The surface that this minibinder covered was mostly a stretch of beta strands on a DNAase from Photobacterium. It offered a hydrophobic patch of valine, phenylalanine and tryptophan, an exposed strand edge, and many acidic side chains, some from neighboring loops and helices. Every structure and outcome described here came from computation, and none was measured in an experiment.

The target sequence was: MSEITFHVVRAGTPDIHSHLSRLAEAFVSVHDGDADYSDMLDGIHSGEVSVYHLTGDGVDLTLAGEIVDDAYFIWAVCGRGLRPAIAELSRRVSELGLSALTCGTGKPSAARLYRQALGAVTTHTDEHTNGQQTTWHRLEVVHG

The binder, 64 residues long, started as: SRVRIKLYQLASRLIALLREKGQKLDEMRIVSGGGRIRFEVSYSEELDEEIRELIRRIEELARQ

Predicted complex (target, then binder):
Amino acid sequence: MSEITFHVVRAGTPDIHSHLSRLAEAFVSVHDGDADYSDMLDGIHSGEVSVYHLTGDGVDLTLAGEIVDDAYFIWAVCGRGLRPAIAELSRRVSELGLSALTCGTGKPSAARLYRQALGAVTTHTDEHTNGQQTTWHRLEVVHG
Amino acid sequence: SRVRIKLYQLASRLIALLREKGQKLDEMRIVSGGGRIRFEVSYSEELDEEIRELIRRIEELARQ
């Protein structure tokens, strides 16, 4: 019986710093990673990006995300238990009336994981001037 | 730069809408660097009006 709890991590509380440090790993060695991390922080400060700590049933994961257009965009996710966490997130996102989860990654191994383990579709690729690429992924959510 | 995220979300919708309507682009490229984004698209078939409007929205956003 899976039970995953979403704990809201508020920008004005001391515990957010450890979560942000954890999320910073998602931006290491990627094109414009420092700028992207800074943009995420600005969104957290403004309240447009929400931070959650997901716990329970083998899951210990920090996630930052934002509703953009018809989807929930995942800025960063770090920790353990990604597959059950995404399944639960998909359910909640569908309950909000959104169509999908989306994300981007500059790491081919993460892109393969998203396609193979989560069933996400690669929608397009952003080519960077330094020769690196970011692939973008969309996971349609099931309507209940 | 939240323009990047909005542009990528609209591009995701464009791909989904092309699939839904059974249409294709010849090429779609998003090239970013140096604080700039270029959106390059080409097509030879007459695209649905909804798809064309979405392309215009993406092009406008890329100019910002």

In the starting model, the binder's first helix lay across this surface. Its I5 rested on the target's V68, F73 and W75, while its R2, R4 and R13 formed salt bridges with the surrounding acids. The binder's first strand made backbone hydrogen bonds to the target's E127 and T129. Each round introduced one mutation into the template, meaning the best design up to that point.

Round 1 tried R19Y, which was predicted to be deleterious. In the binder's first helix, R19 had only grazed the target's V121, and the mutant could not be placed reliably on the target. So faint a contact did not explain the loss.

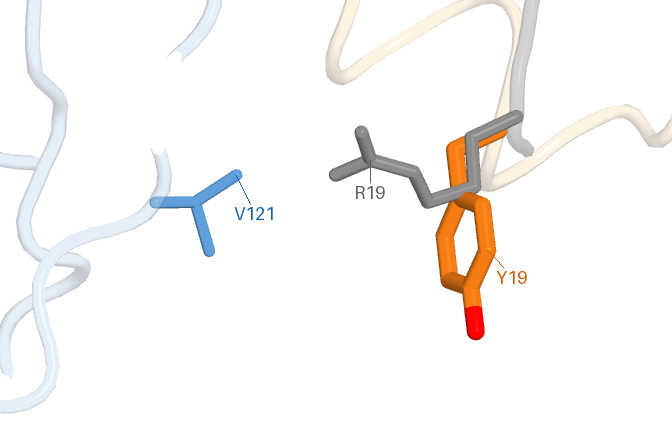
R19Y is shown near the target's V121, with the old side chain in gray, the new one in orange and target residues in blue. Here and below, any dashes link polar atoms that lie close in one sampled model; the text follows the consensus of the predictions, so the two can differ.

In round 2, R29Y came out behind in the prediction. This arginine, on the binder's first strand, had formed a salt bridge with the target's E127. Tyrosine could not supply that charge, which may have mattered, although the mutant's position was too uncertain to confirm a cause. The starting design remained the template.

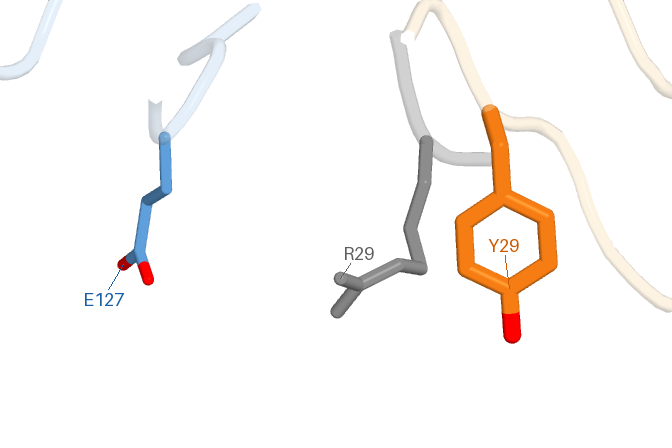
The binder's R29Y mutation appears beside the target's E127.

Round 3 brought Q9V, and it was predicted to stabilize the complex. From the first helix, the glutamine had touched the target's V68 and T102, hydrogen bonding to T102 and to the backbone of V68. Valine gave up those bonds and sat against V68 and F73. A compact side chain plausibly fitted this hydrophobic spot better than a long one.

The rest of the interface shifted too. The binder's R2, K6 and S12 gained contacts with the target's W75, V68 and T123, respectively. Meanwhile, the target's E127 lost its salt bridge to R29 and its backbone pairing with I30, and the target's D126 lost a hydrogen bond to S32. The design had thus improved while shedding polar contacts, and Q9V was carried forward in the new template.

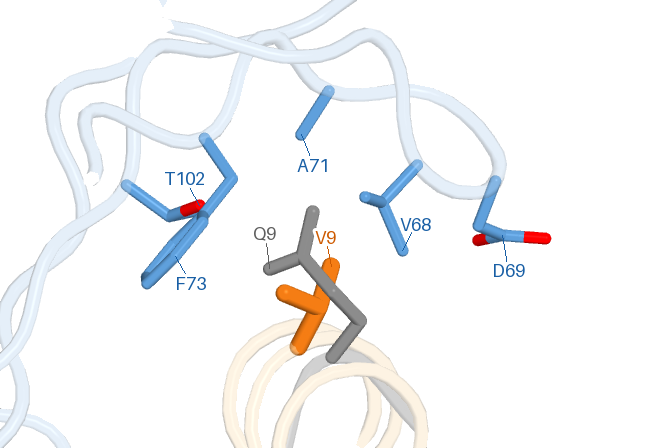
Q9V is drawn among the target's V68, D69, A71, F73 and T102.

I30F, in round 4, was predicted to be neutral. The isoleucine on the binder's first strand now only brushed the target's D126, and phenylalanine found no lasting contact. The larger side chain apparently had little to gain or lose there, and it was not kept.

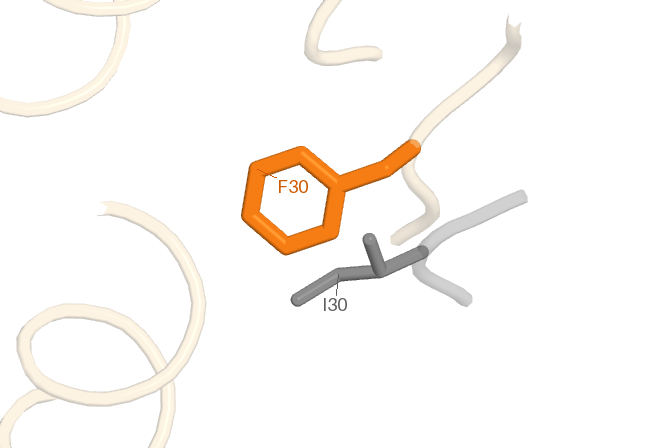
I30F is shown with no target residue close enough to draw.

Round 5 tested R13W, which scored below the template. R13 had reached from the first helix to the target's loop residues D69 and D70, lying against them and forming salt bridges. With tryptophan, no dependable arrangement of the complex emerged. A bulky, uncharged ring was probably a poor partner for an acidic loop.

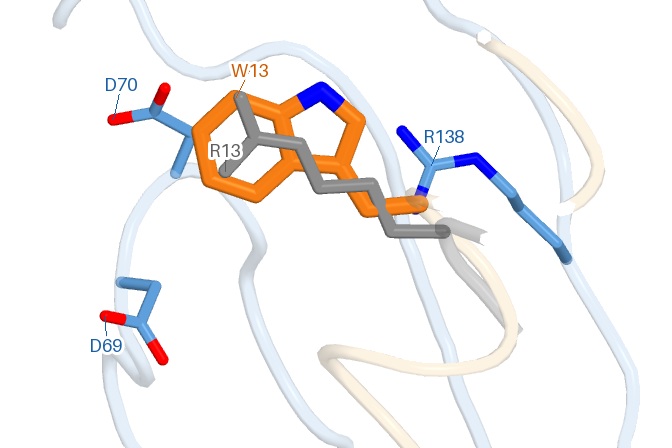
The view of R13W includes the target's D69, D70 and R138.

In round 6, R13F was predicted to diminish binding. Phenylalanine was smaller than tryptophan, yet it also left the binder's placement unresolved. Neither ring could replace the salt bridges to the target's D69 and D70, which suggested that the missing charge was their shared problem.

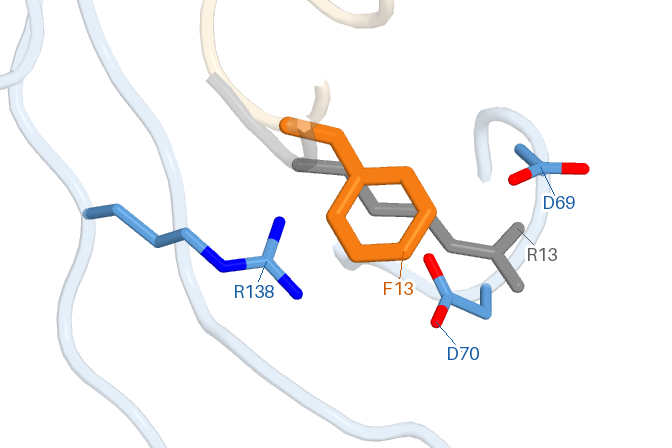
R13F is pictured with D69, D70 and R138 of the target.

Round 7 made the mutation V9L, and it was predicted to destabilize the complex. The binder's valine had nestled against the target's V68 and F73, whereas leucine gave no trustworthy model of the interface. Since both were hydrophobic, shape was the likelier issue: leucine reached farther from the helix, perhaps farther than the space allowed.

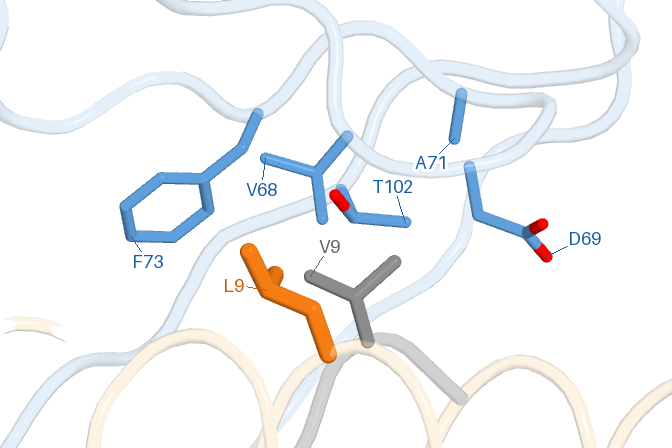
V9L appears alongside the target's V68, D69, A71, F73 and T102.

With Y8L, in round 8, the design came out behind in the prediction. The tyrosine, on the first helix, had leaned on the target's H124, D126 and W136 and hydrogen bonded to D126. The leucine variant could not be positioned with any certainty. It lacked both a flat ring and a hydrogen bonding group, and either loss might have been responsible.

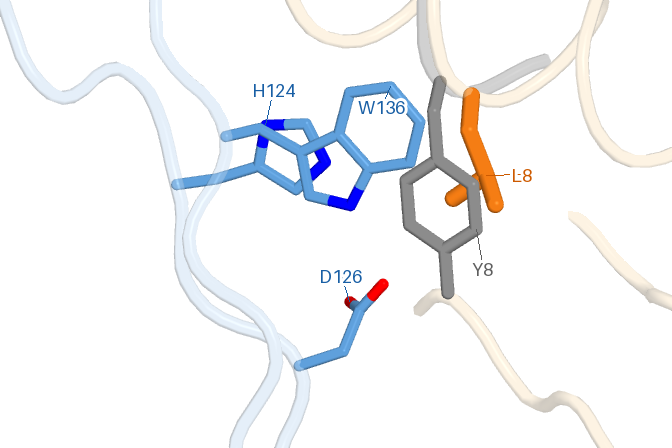
Y8L is seen next to the target's H124, D126 and W136.

Round 9 introduced V9Y, which scored far below the template. Where the binder's valine had fitted against the target's V68 and F73, tyrosine left no convincing bound arrangement. Taken with leucine, this pointed to crowding, since the bigger replacement had brought the bigger penalty. A hydrophobic patch did not necessarily have room for more bulk.

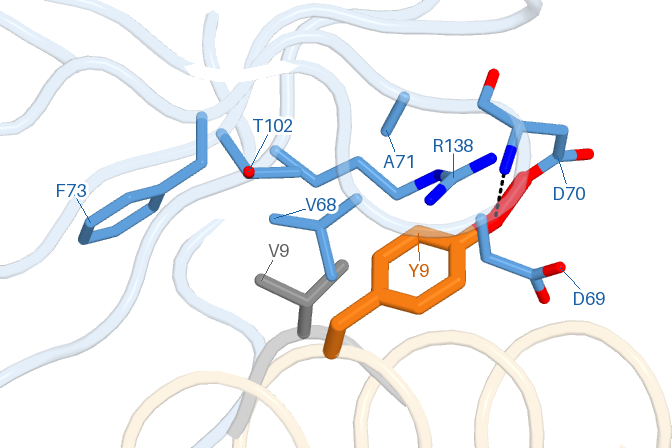
V9Y is shown with target residues including V68, F73, T102 and R138.

R2Q followed in round 10 and was predicted to be deleterious. Near the start of the first helix, R2 had formed salt bridges with the target's E48 and E66 while resting against E48 and W75. Glutamine was polar but shorter and uncharged, and the mutant's placement was doubtful. Polarity alone seemed insufficient beside these glutamates, so the template kept its arginine.

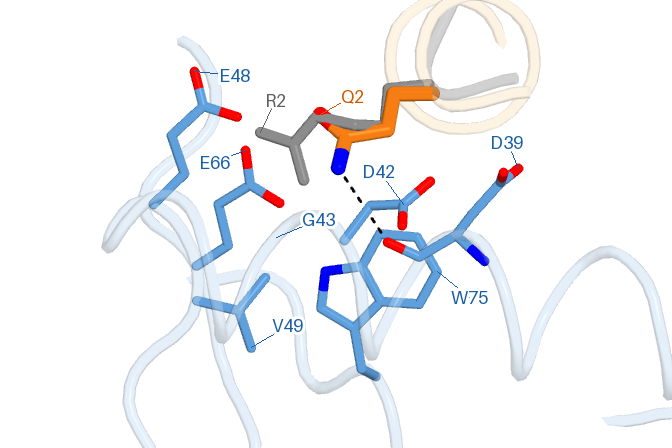
R2Q is drawn with nearby target residues, among them E48, E66 and W75.

In round 11, V9S scored about level with the template. Serine held on to the target's V68 but lost F73. Elsewhere, the binder's A16 met the target's R138, R29 and I30 recovered their salt bridge and backbone bond to the target's E127, and the binder's R2 slipped off W75. These changes may have offset one another. Still, the tolerance of a small polar residue suggested that size mattered more than hydrophobicity at position 9. Valine stayed.

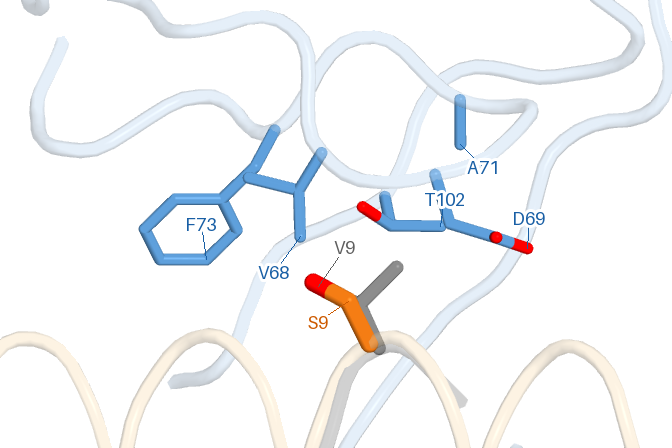
The target's V68, D69, A71, F73 and T102 are displayed around V9S.

Round 12 tried S12A, which was predicted to be neutral. Serine and alanine both touched the target's T123 from the first helix, implying that the hydroxyl group contributed little in this template. With no clear advantage for alanine, serine was retained.

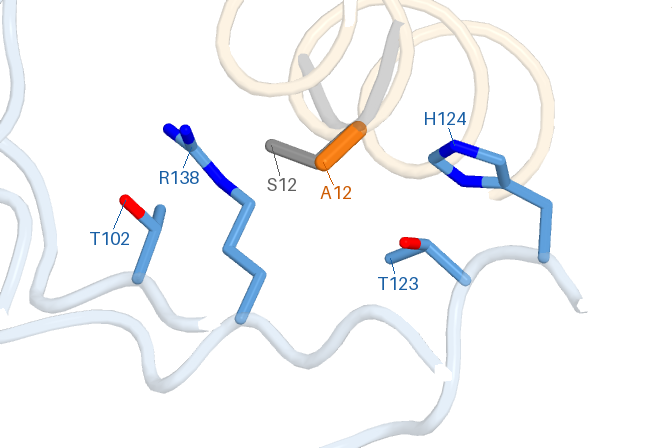
S12A appears with the target's T102, T123, H124 and R138.

I15M, in round 13, came out roughly even in the prediction. One helical turn beyond the binder's S12, isoleucine had also lain against the target's T123, and methionine did the same. The contact seemed to accept either a branched or a flexible nonpolar side chain, and the template was unchanged.

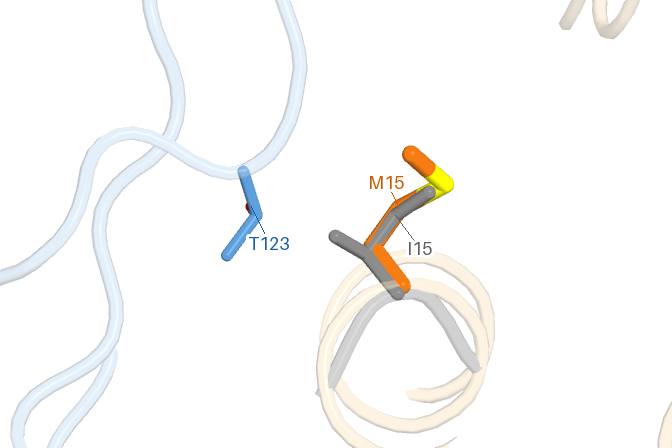
I15M is pictured beside T123 of the target.

Round 14 tested S12D, and it was predicted to destabilize the complex. The binder's serine had sat against the target's T123, but aspartate yielded no reliable interface. Alanine had shown that the hydroxyl was dispensable, so the trouble probably lay in what aspartate added: extra bulk, and a negative charge that would be costly to bury against a largely acidic surface.

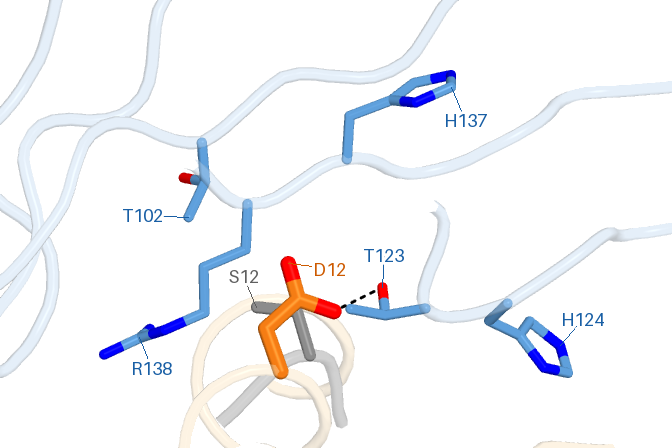
S12D is shown near the target's T102, T123, H124, H137 and R138.

In round 15, K6R was predicted to leave binding about the same. Lysine had contacted the target's V68 from the first helix, and arginine preserved that contact without adding a salt bridge. Both offered a long aliphatic stem to the valine, which may have made them interchangeable. Lysine remained in the template.

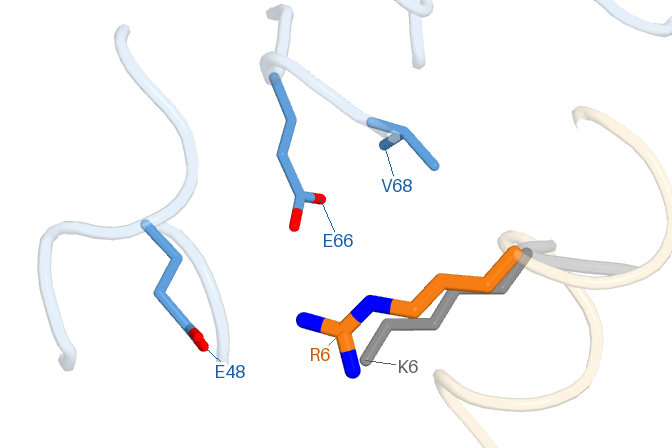
The view of K6R includes the target's E48, E66 and V68.

Round 16 brought R13M, which scored below the template. Methionine resembled the flexible stem of the binder's arginine, but could not form its salt bridges with the target's D69 and D70, and the complex was poorly defined. Aromatic and flexible replacements had now fared alike, strengthening the inference that this position needed its positive charge.

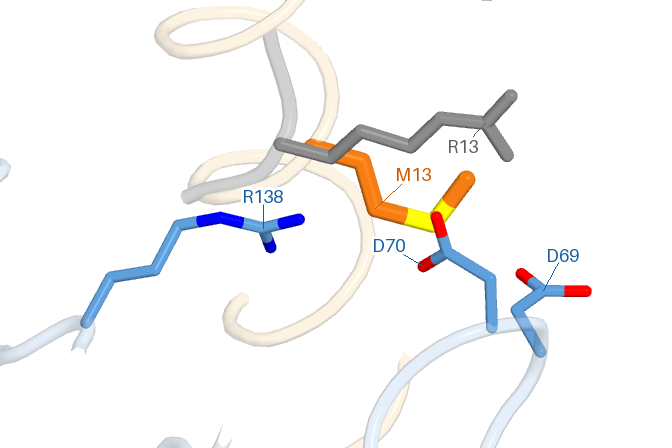
R13M is drawn alongside the target's D69, D70 and R138.

S44P, in round 17, was predicted to be neutral. The position lay in a binder loop, where neither serine nor proline engaged the target in any consistent way. The loop apparently tolerated proline's restricted backbone without profiting from it, and the mutation was left behind.

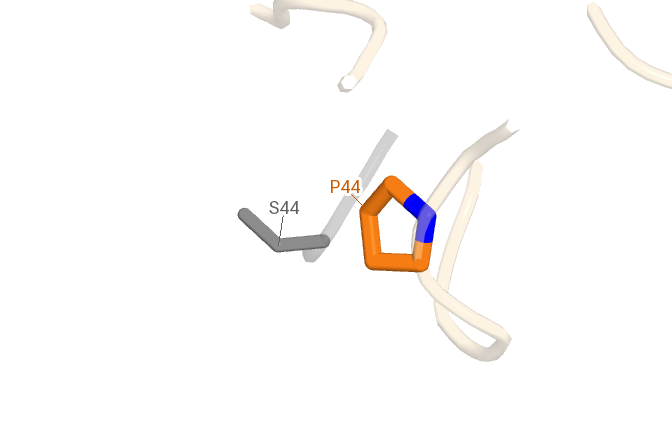
S44P appears without target residues, none being near enough to include.

Round 18 made the mutation S12W, which was predicted to diminish binding sharply. Serine had fitted against the target's T123, while the tryptophan variant had no credible placement. With alanine tolerated and aspartate disfavored, position 12 looked like a point of close approach, where a large ring would likely hold the helix away from the target.

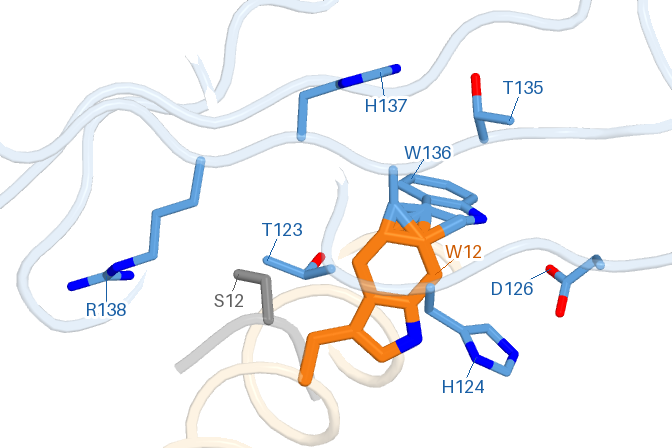
S12W is seen among target residues including T123, H124, W136 and R138.

In round 19, Y8H came out far ahead in the prediction. Like tyrosine, histidine lay against the target's D126 and W136 and hydrogen bonded to D126. Where tyrosine had simply touched the target's H124, however, histidine made a hydrogen bond. Farther away, the binder's A16 gained a contact with the target's R138, and its R29 settled against the target's E127 and restored their salt bridge.

Histidine kept the flat ring and polar character that leucine had lacked, in a smaller frame than tyrosine. Its ring nitrogens, able to donate or accept hydrogen bonds, plausibly matched H124 and D126 better than a single hydroxyl did. Y8H joined the template.

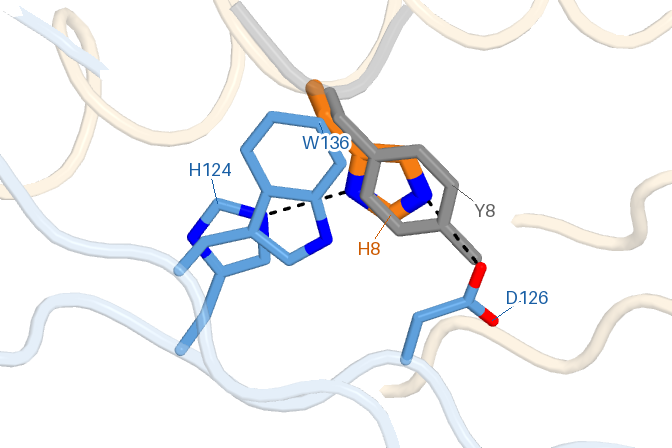
Y8H is shown with the target's H124, D126 and W136.

The best design overall therefore carried Q9V and Y8H. It scored far above the starting design, and its interface was predicted with confidence. Its sequence was: SRVRIKLHVLASRLIALLREKGQKLDEMRIVSGGGRIRFEVSYSEELDEEIRELIRRIEELARQ

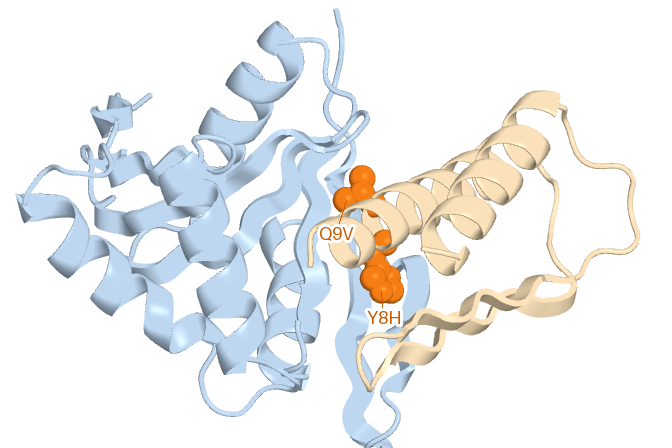
The whole final complex is shown with the target in pale blue, the binder in pale orange and the side chains changed by Y8H and Q9V as orange spheres.

What the predictions favored against this target was a closely fitting helix, with positive charges facing the surrounding acids. At binder position 8 they preferred a compact, hydrogen bonding ring beside the target's H124, D126 and W136. Position 9 called for a small side chain, valine or serine, against the target's V68, and position 12 for serine or alanine against the target's T123. Arginine was favored at position 2, facing the target's E48 and E66, and at position 13, facing D69 and D70. The binder's I5 on the hydrophobic patch, its R4 salt bridge and its backbone pairing through S32 also featured in the best model, though those residues were never varied.

Binder positions 6, 15, 30 and 44 tolerated the replacements tried. The predictions argued against extra bulk at 9 or 12, an acid at 12, leucine in place of the ring at 8, and uncharged substitutes for the arginines at 2 and 13, as well as tyrosine at 19 or 29. Both predicted gains came from making a side chain at the interface smaller.